Interviewer: The target is the FCP1 homology domain-containing protein from Brevibacterium: MAAASSAPVSARRQARHVTVFLDVDGVLNSYPVPKLRGMAEGRKKLHAWHYELHYRPSVVEFFDRIVETHEVDVVWLSTWSQRCKSELEPKFGLRNSFDVIEMPDKTHNRFAHDPQQWWKARAMEDWLATHEHGRAIWIDDDLAWPATRKYFLENYSSNRLKLIAPDFSHGLTKAHLKEIREFAYPRTGVPKTGDTKPGGPNAGDSKTREAKTDVPTTSDLKGTS

The starting minibinder is: MSEEEEREYKFEVLVFKLHHYLQIRHSEDEKIKELKYSELREALREVLESGESVEEIIERLKKAGVLDEDGEKILREVAKEI

Folding the sequences together gives this model.
């Protein structure tokens, strides 16, 4: 008897527990750079620490709601460091408090284009190494650097690590929030072959198709530029 | 990413790092000033290494409306260290 057929629908739709590693600048905070981008539509202003932030309240609310399902954790991974908790959480009006991966005191070189030296990349690899079955979504506009994006896509399964690199002038969009939800709450992979059009014949092993769509289009093109 | 797209990305990163530094350059927190200065320097290095001169960079920033007199002075100082 297939155990999968006896699983409750809610158990099959439950996200495998996911940790979101969340940046601030370029992600929640989008800068209105006048001549490069128009003003951020629908954003509110907020002064925190030394910065005037432009953010979408709906994005902040999304993270509050997703942690309240108790299936997703959010961890700050930002140069704001502990100021995420002391400055941002109160001013955003977050109902929840997130853990912080603290920026090291001795960070001398902050090279997002070099994953071997970037403190956030080291922190991510440390977390992945100590959580062998952990699933993560890493959200940072600096993940657009080709060498860094390529490094993580080549070394970690797309089922284990999802990279989201917003355009820093826009920050997180509705499409990005959809990506977060889809990774955290994948549609049931329960083989209802009649219902699942994309993977009908190979529904049980369609993992390879998902991995292919993440790899070929992105980071490795940048060796030539 | 094409060569042109990568060059434009590097320029946009430079704009953001400059903007970050300008906001905190007078902070009492020396650690964050040093960090953001270093990030600005590396962003400028990336643009210079792609073949633009400091003068070309400054002209592009002025055309984009994101460079004032303080910003120009800072960029020229940073460029001397590269």
């Amino acid at each position: 008897m297939a155990a999968a057929s006896s699983a409750p629908v809610s158990a099959r739709r439950q996200a495998r527990h996911v940790t979101v590693f969340l940046d601030v600048d370029g992600v929640l905070n989008s800068y209105p750079v006048p001549k490069l981008r128009g003003m951020a539509e629908g954003r509110k202003k907020l002064h925190a620490w030394h910065y005037e932030l432009h953010y979408r309240p709906s994005v902040v609310e999304f993270f509050d709601r997703i942690v309240e399902t108790h299936e997703v954790d959010v961890v700050w991974l930002s140069t704001w460091s502990q100021r995420c908790k002391s400055e941002l959480e109160p001013k955003f009006g977050l109902r929840n408090s997130f853990d912080v991966i603290e920026m090291p005191d001795k960070t001398h070189n902050r090279f997002a284009h070099d994953p071997q030296q970037w403190w956030k990349a080291r922190a991510m690899e440390d977390w992945l190494a100590t959580h062998e079955h952990g699933r993560a979504i890493w959200i940072d506009d600096d993940l657009a650097w080709p060498a860094t994006r390529k490094y993580f896509l080549e070394n970690y399964s797309s089922n284990r690590l999802k990279l989201i690199a917003p355009d820093f002038s826009h920050g997180l969009t509705k499409a990005h929030l959809k990506e977060i939800r889809e990774f955290a709450y994948p549609r049931t992979g329960v083989p209802k072959t009649g219902d699942t059009k994309p993977g009908g014949p190979n529904a049980g092993d369609s993992k390879t198709r998902e991995a292919k769509t993440d790899v070929p289009t992105t980071s490795d093109l940048k060796g030539t530029s | 990413m094409s060569e042109e797209e990568e060059r434009e990305y590097k320029f946009e990163v430079l704009v953001f790092k400059l903007h970050h530094y300008l906001q905190i350059r007078h902070s009492e927190d020396e650690k964050i000033k040093e960090l953001k200065y270093s990030e600005l320097r590396e962003a400028l290095r990336e643009v210079l290494e792609s073949g633009e001169s400091v003068e070309e960079i400054i002209e592009r920033l002025k055309k984009a409306g994101v460079l004032d007199e303080d910003g120009e002075k800072i960029l020229r100082e940073v460029a001397k260290e590269i």

Designer: Every structure here, and every verdict on binding, is computed rather than measured.

Interviewer: Would Lys17Arg/Leu35Met/Ser38Leu/Glu39Asp hurt the binder's grip?

Designer: Yes, predicted binding weakens sharply. Binder Leu35 rests against target Thr79 and Met103, while the other three only graze the target. The variant has no reliable placement, so the responsible mutation is unclear. The starting design remains the incumbent, our best so far.

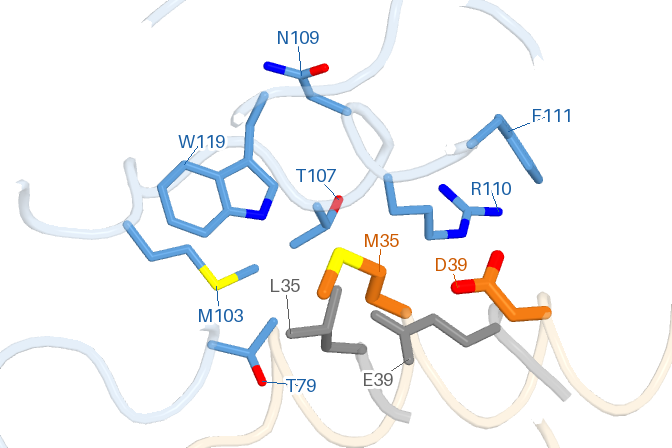
Leu35Met/Glu39Asp, with old side chains gray, new ones orange, and target residues including Thr79, Met103 and Arg110 blue. Dashes in these pictures mark polar contacts in a single prediction; the text counts only contacts that most of the models share.

Interviewer: Relative to the incumbent, is Ser2Asn/Val15Met/Phe16Ile/His20Tyr tighter or looser?

Designer: Much looser, as modelled, with no dependable pose. In the binder's first helix, Val15 meets target Val33, Phe16 meets target Tyr31 and Phe168, and His20 meets target Asp25 and Tyr51. Reshaping them together may spoil the fit.

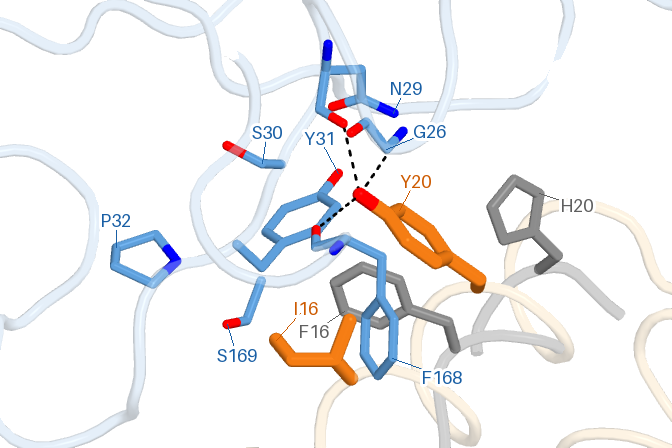
Phe16Ile/His20Tyr with target Asn29, Tyr31 and Phe168.

Interviewer: How would Glu3Trp/Glu12Pro/Lys31Arg/Lys63Arg change engagement?

Designer: It greatly weakens predicted engagement, leaving the docking uncertain. Binder Glu12 lies against target Phe168, and binder Lys31 forms a salt bridge with target Asp105. Proline could disrupt the first helix, though this round doesn't isolate it.

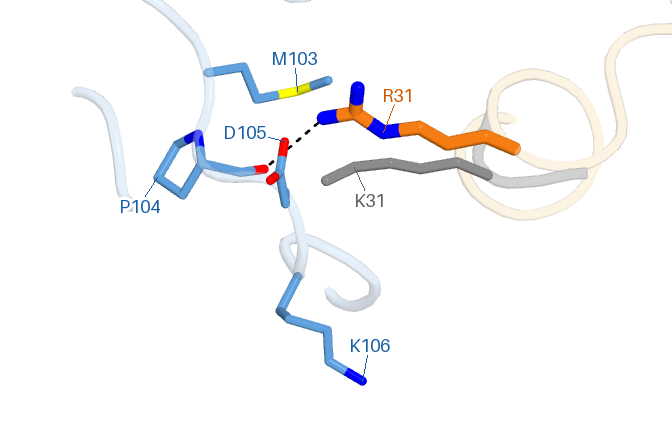
Lys31Arg with target Met103 and Asp105.

Interviewer: Say what Lys10Ile/Glu12Lys does to the interaction.

Designer: It loosens the computed interaction. The original first-helix residues touch target Trp145 and Phe168, respectively. Branched isoleucine might replace lysine's flexible chain poorly, but the variant gives no trustworthy structure to check.

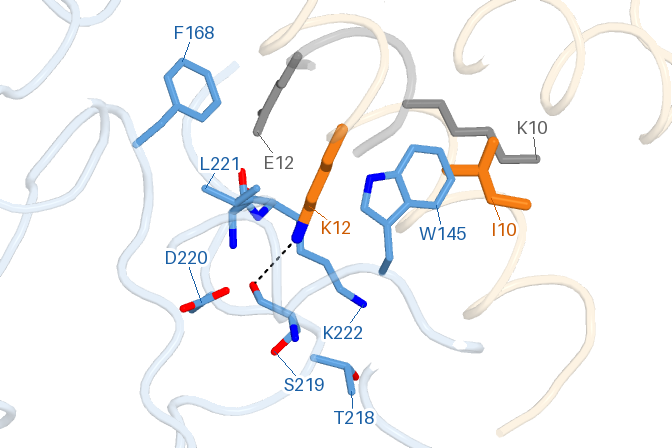
Lys10Ile/Glu12Lys with target Trp145 and Phe168.

Interviewer: Should I prioritize Glu6Tyr/Lys36Thr?

Designer: No, predicted binding falls. Binder position 6 gains contact with target Trp145 and Pro146, and position 36 switches its hydrogen bond from target Thr79 to Tyr51. The binder shifts: its Tyr9 gains hydrogen bonds to target Asp141 and Asp142, but its His20 and Ser27 lose target Asp25 and His50, respectively. Those losses may outweigh the gains.

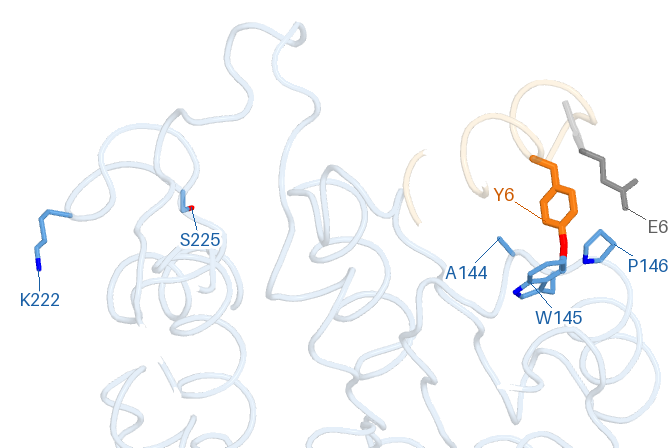
Glu6Tyr with target Trp145 and Pro146.

Interviewer: Would Ile24Asp/Glu28Ser/Lys33Glu/Ala43Val hurt the grip?

Designer: Yes, severely, in a prediction with no settled pose. Of these binder residues, only Ile24 steadily touches the target, at His50 and Tyr51. A charged aspartate probably suits those rings less than a hydrophobic side chain does.

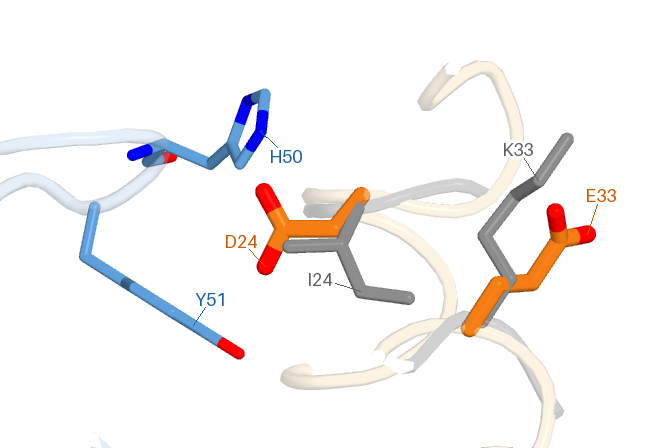
Ile24Asp/Lys33Glu overlaid on the earlier design's pose, with target His50 and Tyr51.

Interviewer: Is Ser2His/Lys31Glu/Ile32Thr/Glu42Ile tighter or looser than the incumbent?

Designer: Far looser by prediction, and its position is unresolved. The binder's second helix sets Lys31, Ile32 and Glu42 against target Asp105, Trp49 and Phe111, respectively. Reversing the charge at 31 plausibly turns a salt bridge into repulsion.

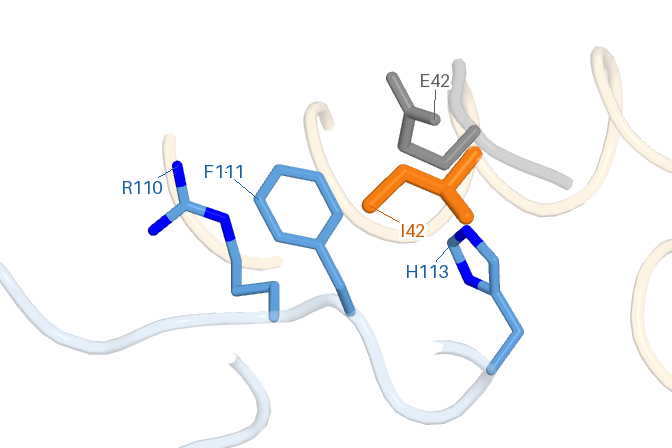
Glu42Ile with target Arg110, Phe111 and His113.

Interviewer: How would Phe16Val/Ser27Gly change engagement?

Designer: Modelled engagement drops steeply, with no clear docking. Valine shortens the side chain facing target Tyr31 and Phe168. Glycine removes the binder loop's hydroxyl beside its hydrogen-bond partner, target His50, and adds flexibility. Either could matter.

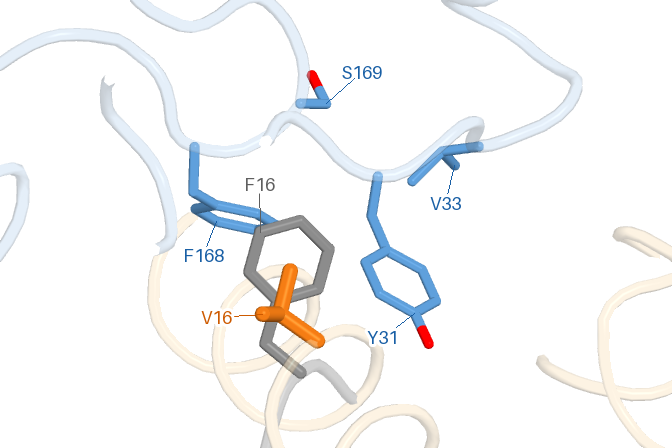
Phe16Val with target Tyr31, Val33 and Phe168.

Interviewer: What does Met1Tyr/Phe16Ile/Asp29Gln/Gly65Trp do to the interaction?

Designer: It is expected to loosen it greatly. Besides losing the Phe16 ring, the binder loses the loop charge that pairs its Asp29 with target Arg83. That may contribute, but the new contacts can't be established.

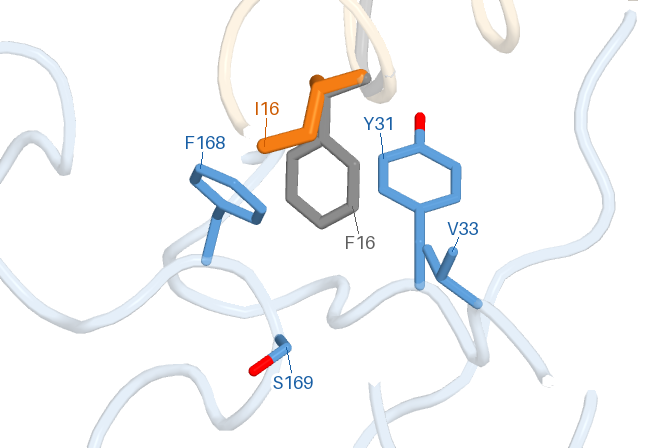
Phe16Ile overlaid on the earlier design's pose, with target Tyr31 and Phe168.

Interviewer: Should I prioritize His20Gln/Val47Ala?

Designer: No, computed binding falls a long way, with no credible pose. Glutamine lacks the ring that binder His20 lays against target Asp25 and Tyr51. Binder Val47 makes no lasting target contact, but trimming it could destabilize the fold.

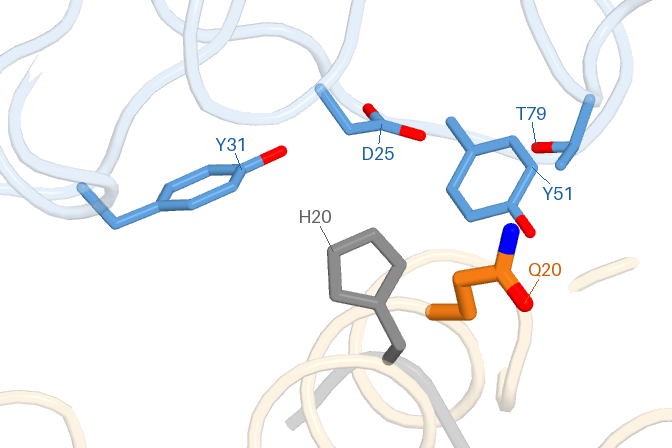
His20Gln with target Asp25, Tyr31 and Tyr51.

Interviewer: Would Met1Tyr/Phe11Ile/Glu39Gln/Glu46Asn hurt the grip?

Designer: Yes, the predicted grip is much weaker and the placement doubtful. On the binder's second helix, Glu39 brushes target Thr79 and Arg110, and Glu46 hydrogen-bonds to target His113. Neutralizing both acids may reduce attraction to that patch.

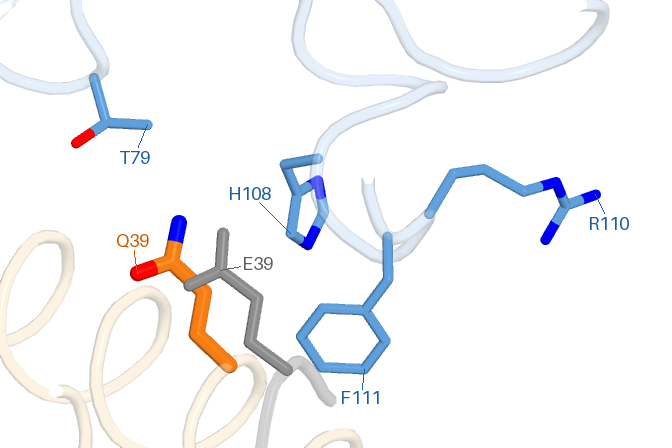
Glu39Gln with target Thr79, Arg110 and Phe111.

Interviewer: Is Glu12Lys/Ala64Lys tighter or looser?

Designer: Much tighter in the prediction, so it becomes the incumbent. Binder Lys12 rests on target Phe168 as glutamate did, and position 64, in the third helix, still has no steady target contact. Binder Val15 gains target Tyr31, and binder His19 gains target Pro32. These contacts hardly explain so large a gain. Added positive charge may help, but Glu12Lys also features in a loss alongside Lys10Ile, so context matters.

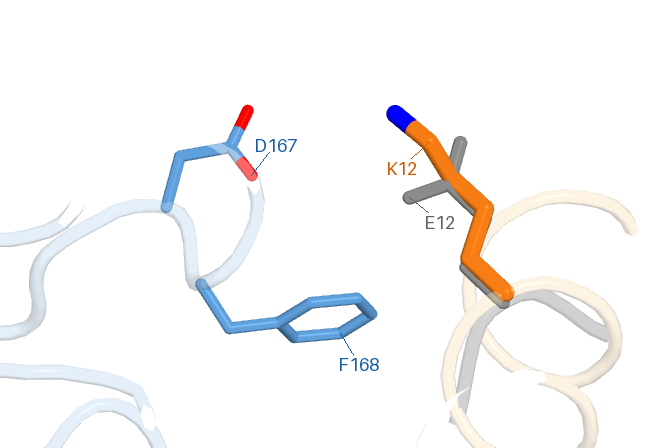
Glu12Lys with target Asp167 and Phe168.

Interviewer: How would Lys12Thr/Phe16Trp/Lys31Glu/Ile32Asn change this incumbent's engagement?

Designer: It weakens modelled engagement drastically, leaving no firm pose. Binder Phe16 now sits against target Asp25, Gly26 and Phe168, where tryptophan might crowd. Binder Glu31 could repel target Asp105, and polar Asn32 may suit target Trp49 poorly.

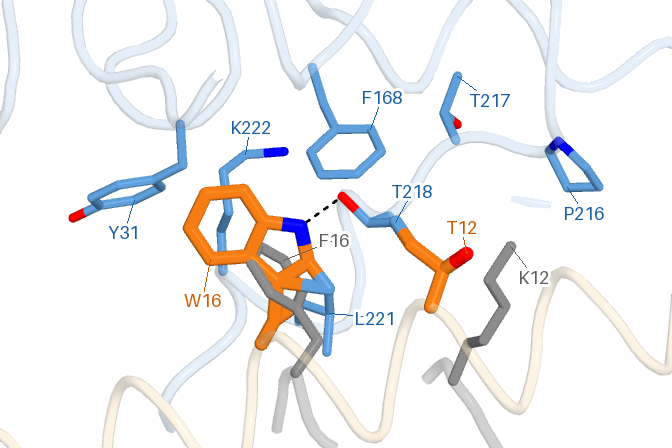
Lys12Thr/Phe16Trp with target Tyr31 and Phe168.

Interviewer: Say what Glu6Val/Phe16Asn/His20Tyr/Leu35Ala does.

Designer: It tightens the predicted interaction, and all four mutations carry forward. Binder Tyr20 keeps histidine's partners, target Asp25 and Tyr51, and adds packing with target Tyr31, a hydrogen bond to Asn29 and a backbone hydrogen bond to Tyr51. Binder Asn16 keeps target Phe168 but trades Asp25 and Gly26 for Val33. Binder Ala35 retains only target Met103, and binder Val6 has no steady partner. The recent gains at binder Val15 and His19 disappear, while binder Gln23 gains a hydrogen bond to target Tyr31.

His20Tyr also appears in an earlier loser with Phe16Ile, so small, polar Asn16 may accommodate the tyrosine better, but no mutation can be credited alone.

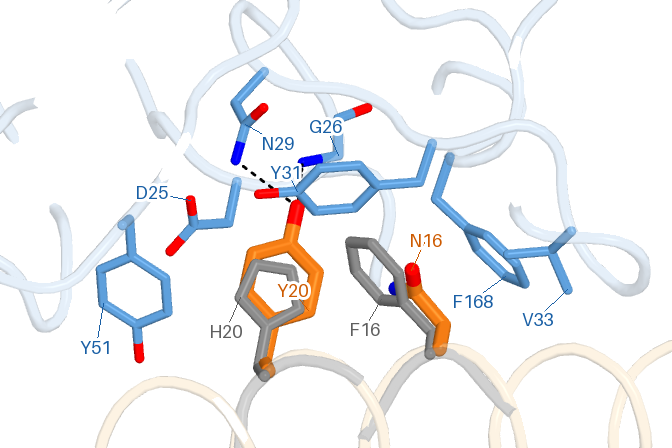
Phe16Asn/His20Tyr with target Asp25, Asn29, Tyr31, Tyr51 and Phe168.

Interviewer: Should I prioritize Gln23Gly/Ile24Val/Asp29Leu/Lys31Arg?

Designer: No, expected binding plunges, and the docking is unreliable. Binder Gln23 hydrogen-bonds to target Tyr31 and the Glu52 backbone, and binder Asp29 pairs with target Arg83. Glycine and leucine cannot supply those side-chain bonds, a likely cost.

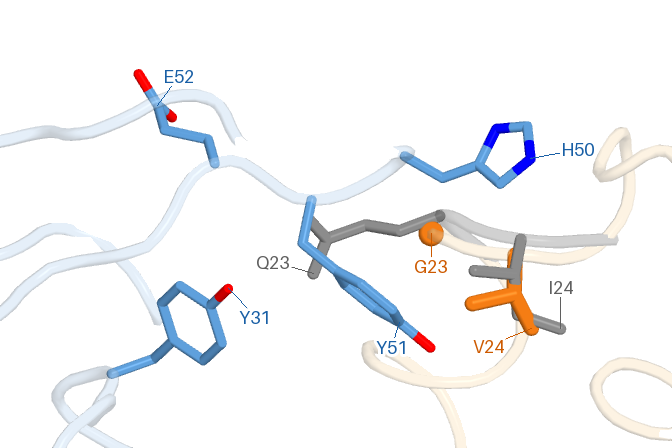
Gln23Gly/Ile24Val overlaid on the earlier design's pose, with target Tyr31, His50, Tyr51 and Glu52.

Interviewer: Would Tyr9Val/Val13Tyr/Gln23Met/Ser27Leu hurt the grip?

Designer: Yes, heavily, as computed, and no convincing pose emerges. Binder Tyr9 and Val13 share target Trp145 and Phe168, so swapping large and small may upset their fit. Binder positions 23 and 27 also lose their polar groups.

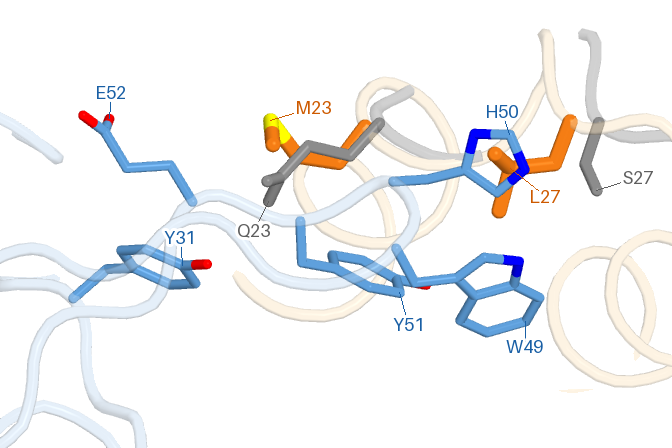
Gln23Met/Ser27Leu overlaid on the earlier design's pose, with target Tyr31, His50 and Glu52.

Interviewer: Is Val13Met/Lys17Leu tighter or looser?

Designer: Looser, as modelled, and in a different pose. Binder Val13 nestles among target Phe111, Trp145 and Phe168, whereas methionine only skims Trp145. Binder Leu17 loses lysine's packing against target Phe111 and its salt bridge to Asp142. Either loss could explain the decline.

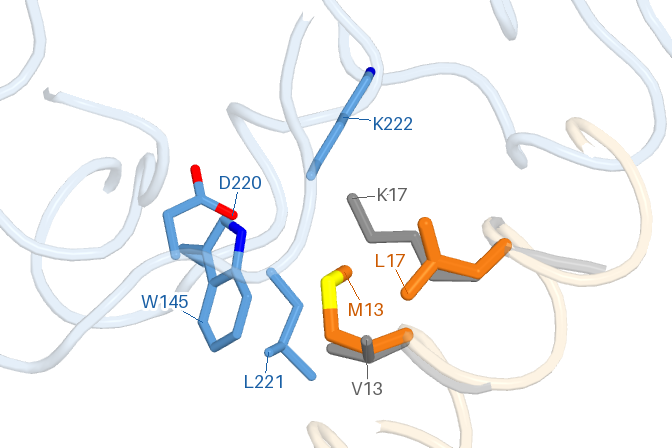
Val13Met/Lys17Leu, the old binder overlaid on the new pose, with target Trp145 and Leu221.

Interviewer: How would Met1Phe/Glu39Met/Arg41Pro/Glu42Asp change engagement?

Designer: It weakens predicted engagement greatly, and the binder sits differently. Its Phe1 finds target Arg149 and Leu153, and its Met39 trades target Phe111 for Asn109 and Arg110. The shorter binder Asp42 loses the salt bridge to target Arg110, and proline may distort the second helix.

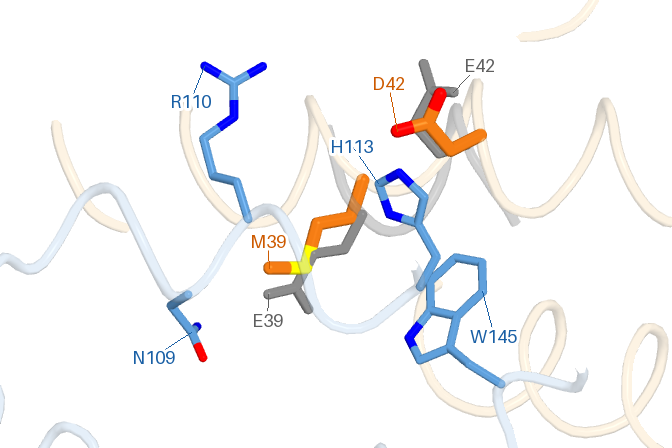
Glu39Met/Glu42Asp, the old binder overlaid on the new pose, with target Asn109, Arg110 and His113.

Interviewer: Which design comes out best overall?

Designer: The one carrying Glu6Val/Glu12Lys/Phe16Asn/His20Tyr/Leu35Ala/Ala64Lys, which has a confidently modelled interface and is predicted to bind far better than the start: MSEEEVREYKFKVLVNKLHYYLQIRHSEDEKIKEAKYSELREALREVLESGESVEEIIERLKKKGVLDEDGEKILREVAKEI

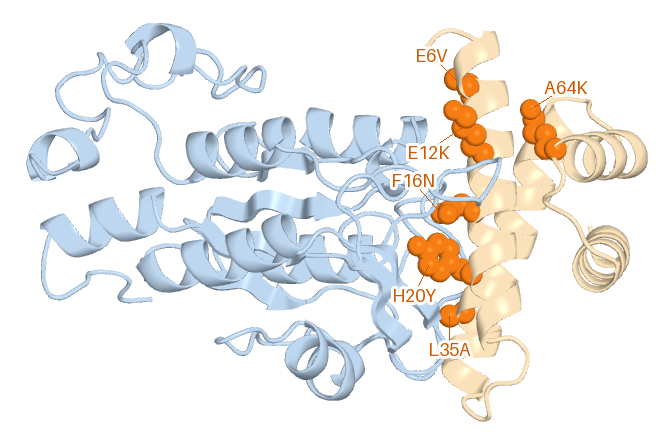
The final complex, target pale blue and binder pale orange, with side chains that differ from the start as orange spheres.

Interviewer: What does this target want from a binder?

Designer: The predictions favor a first helix that fits the target's aromatic rings. Binder Tyr9 and compact Val13 cover target Trp145 and Phe168, with binder Lys12 alongside. Binder Tyr20 and Gln23 combine packing with hydrogen bonds around target Tyr31 and Tyr51, and hydrophobic binder Ile24 covers target His50 and Tyr51. Small residues serve at binder positions 16 and 35, at least together with Tyr20.

They also favor matched charges: binder Lys17, Lys31 and Lys36 face target Asp142, Asp105 and Asp25, while binder Asp29 and Glu42 face target Arg83 and Arg110. Keep binder Ser27 polar for target His50, and binder Ile32 hydrophobic for target Trp49.

Because mutations come in groups, each rule is an inference, but the predictions argue against prolines within helices, extra bulk at binder position 13, and removing or reversing those paired charges.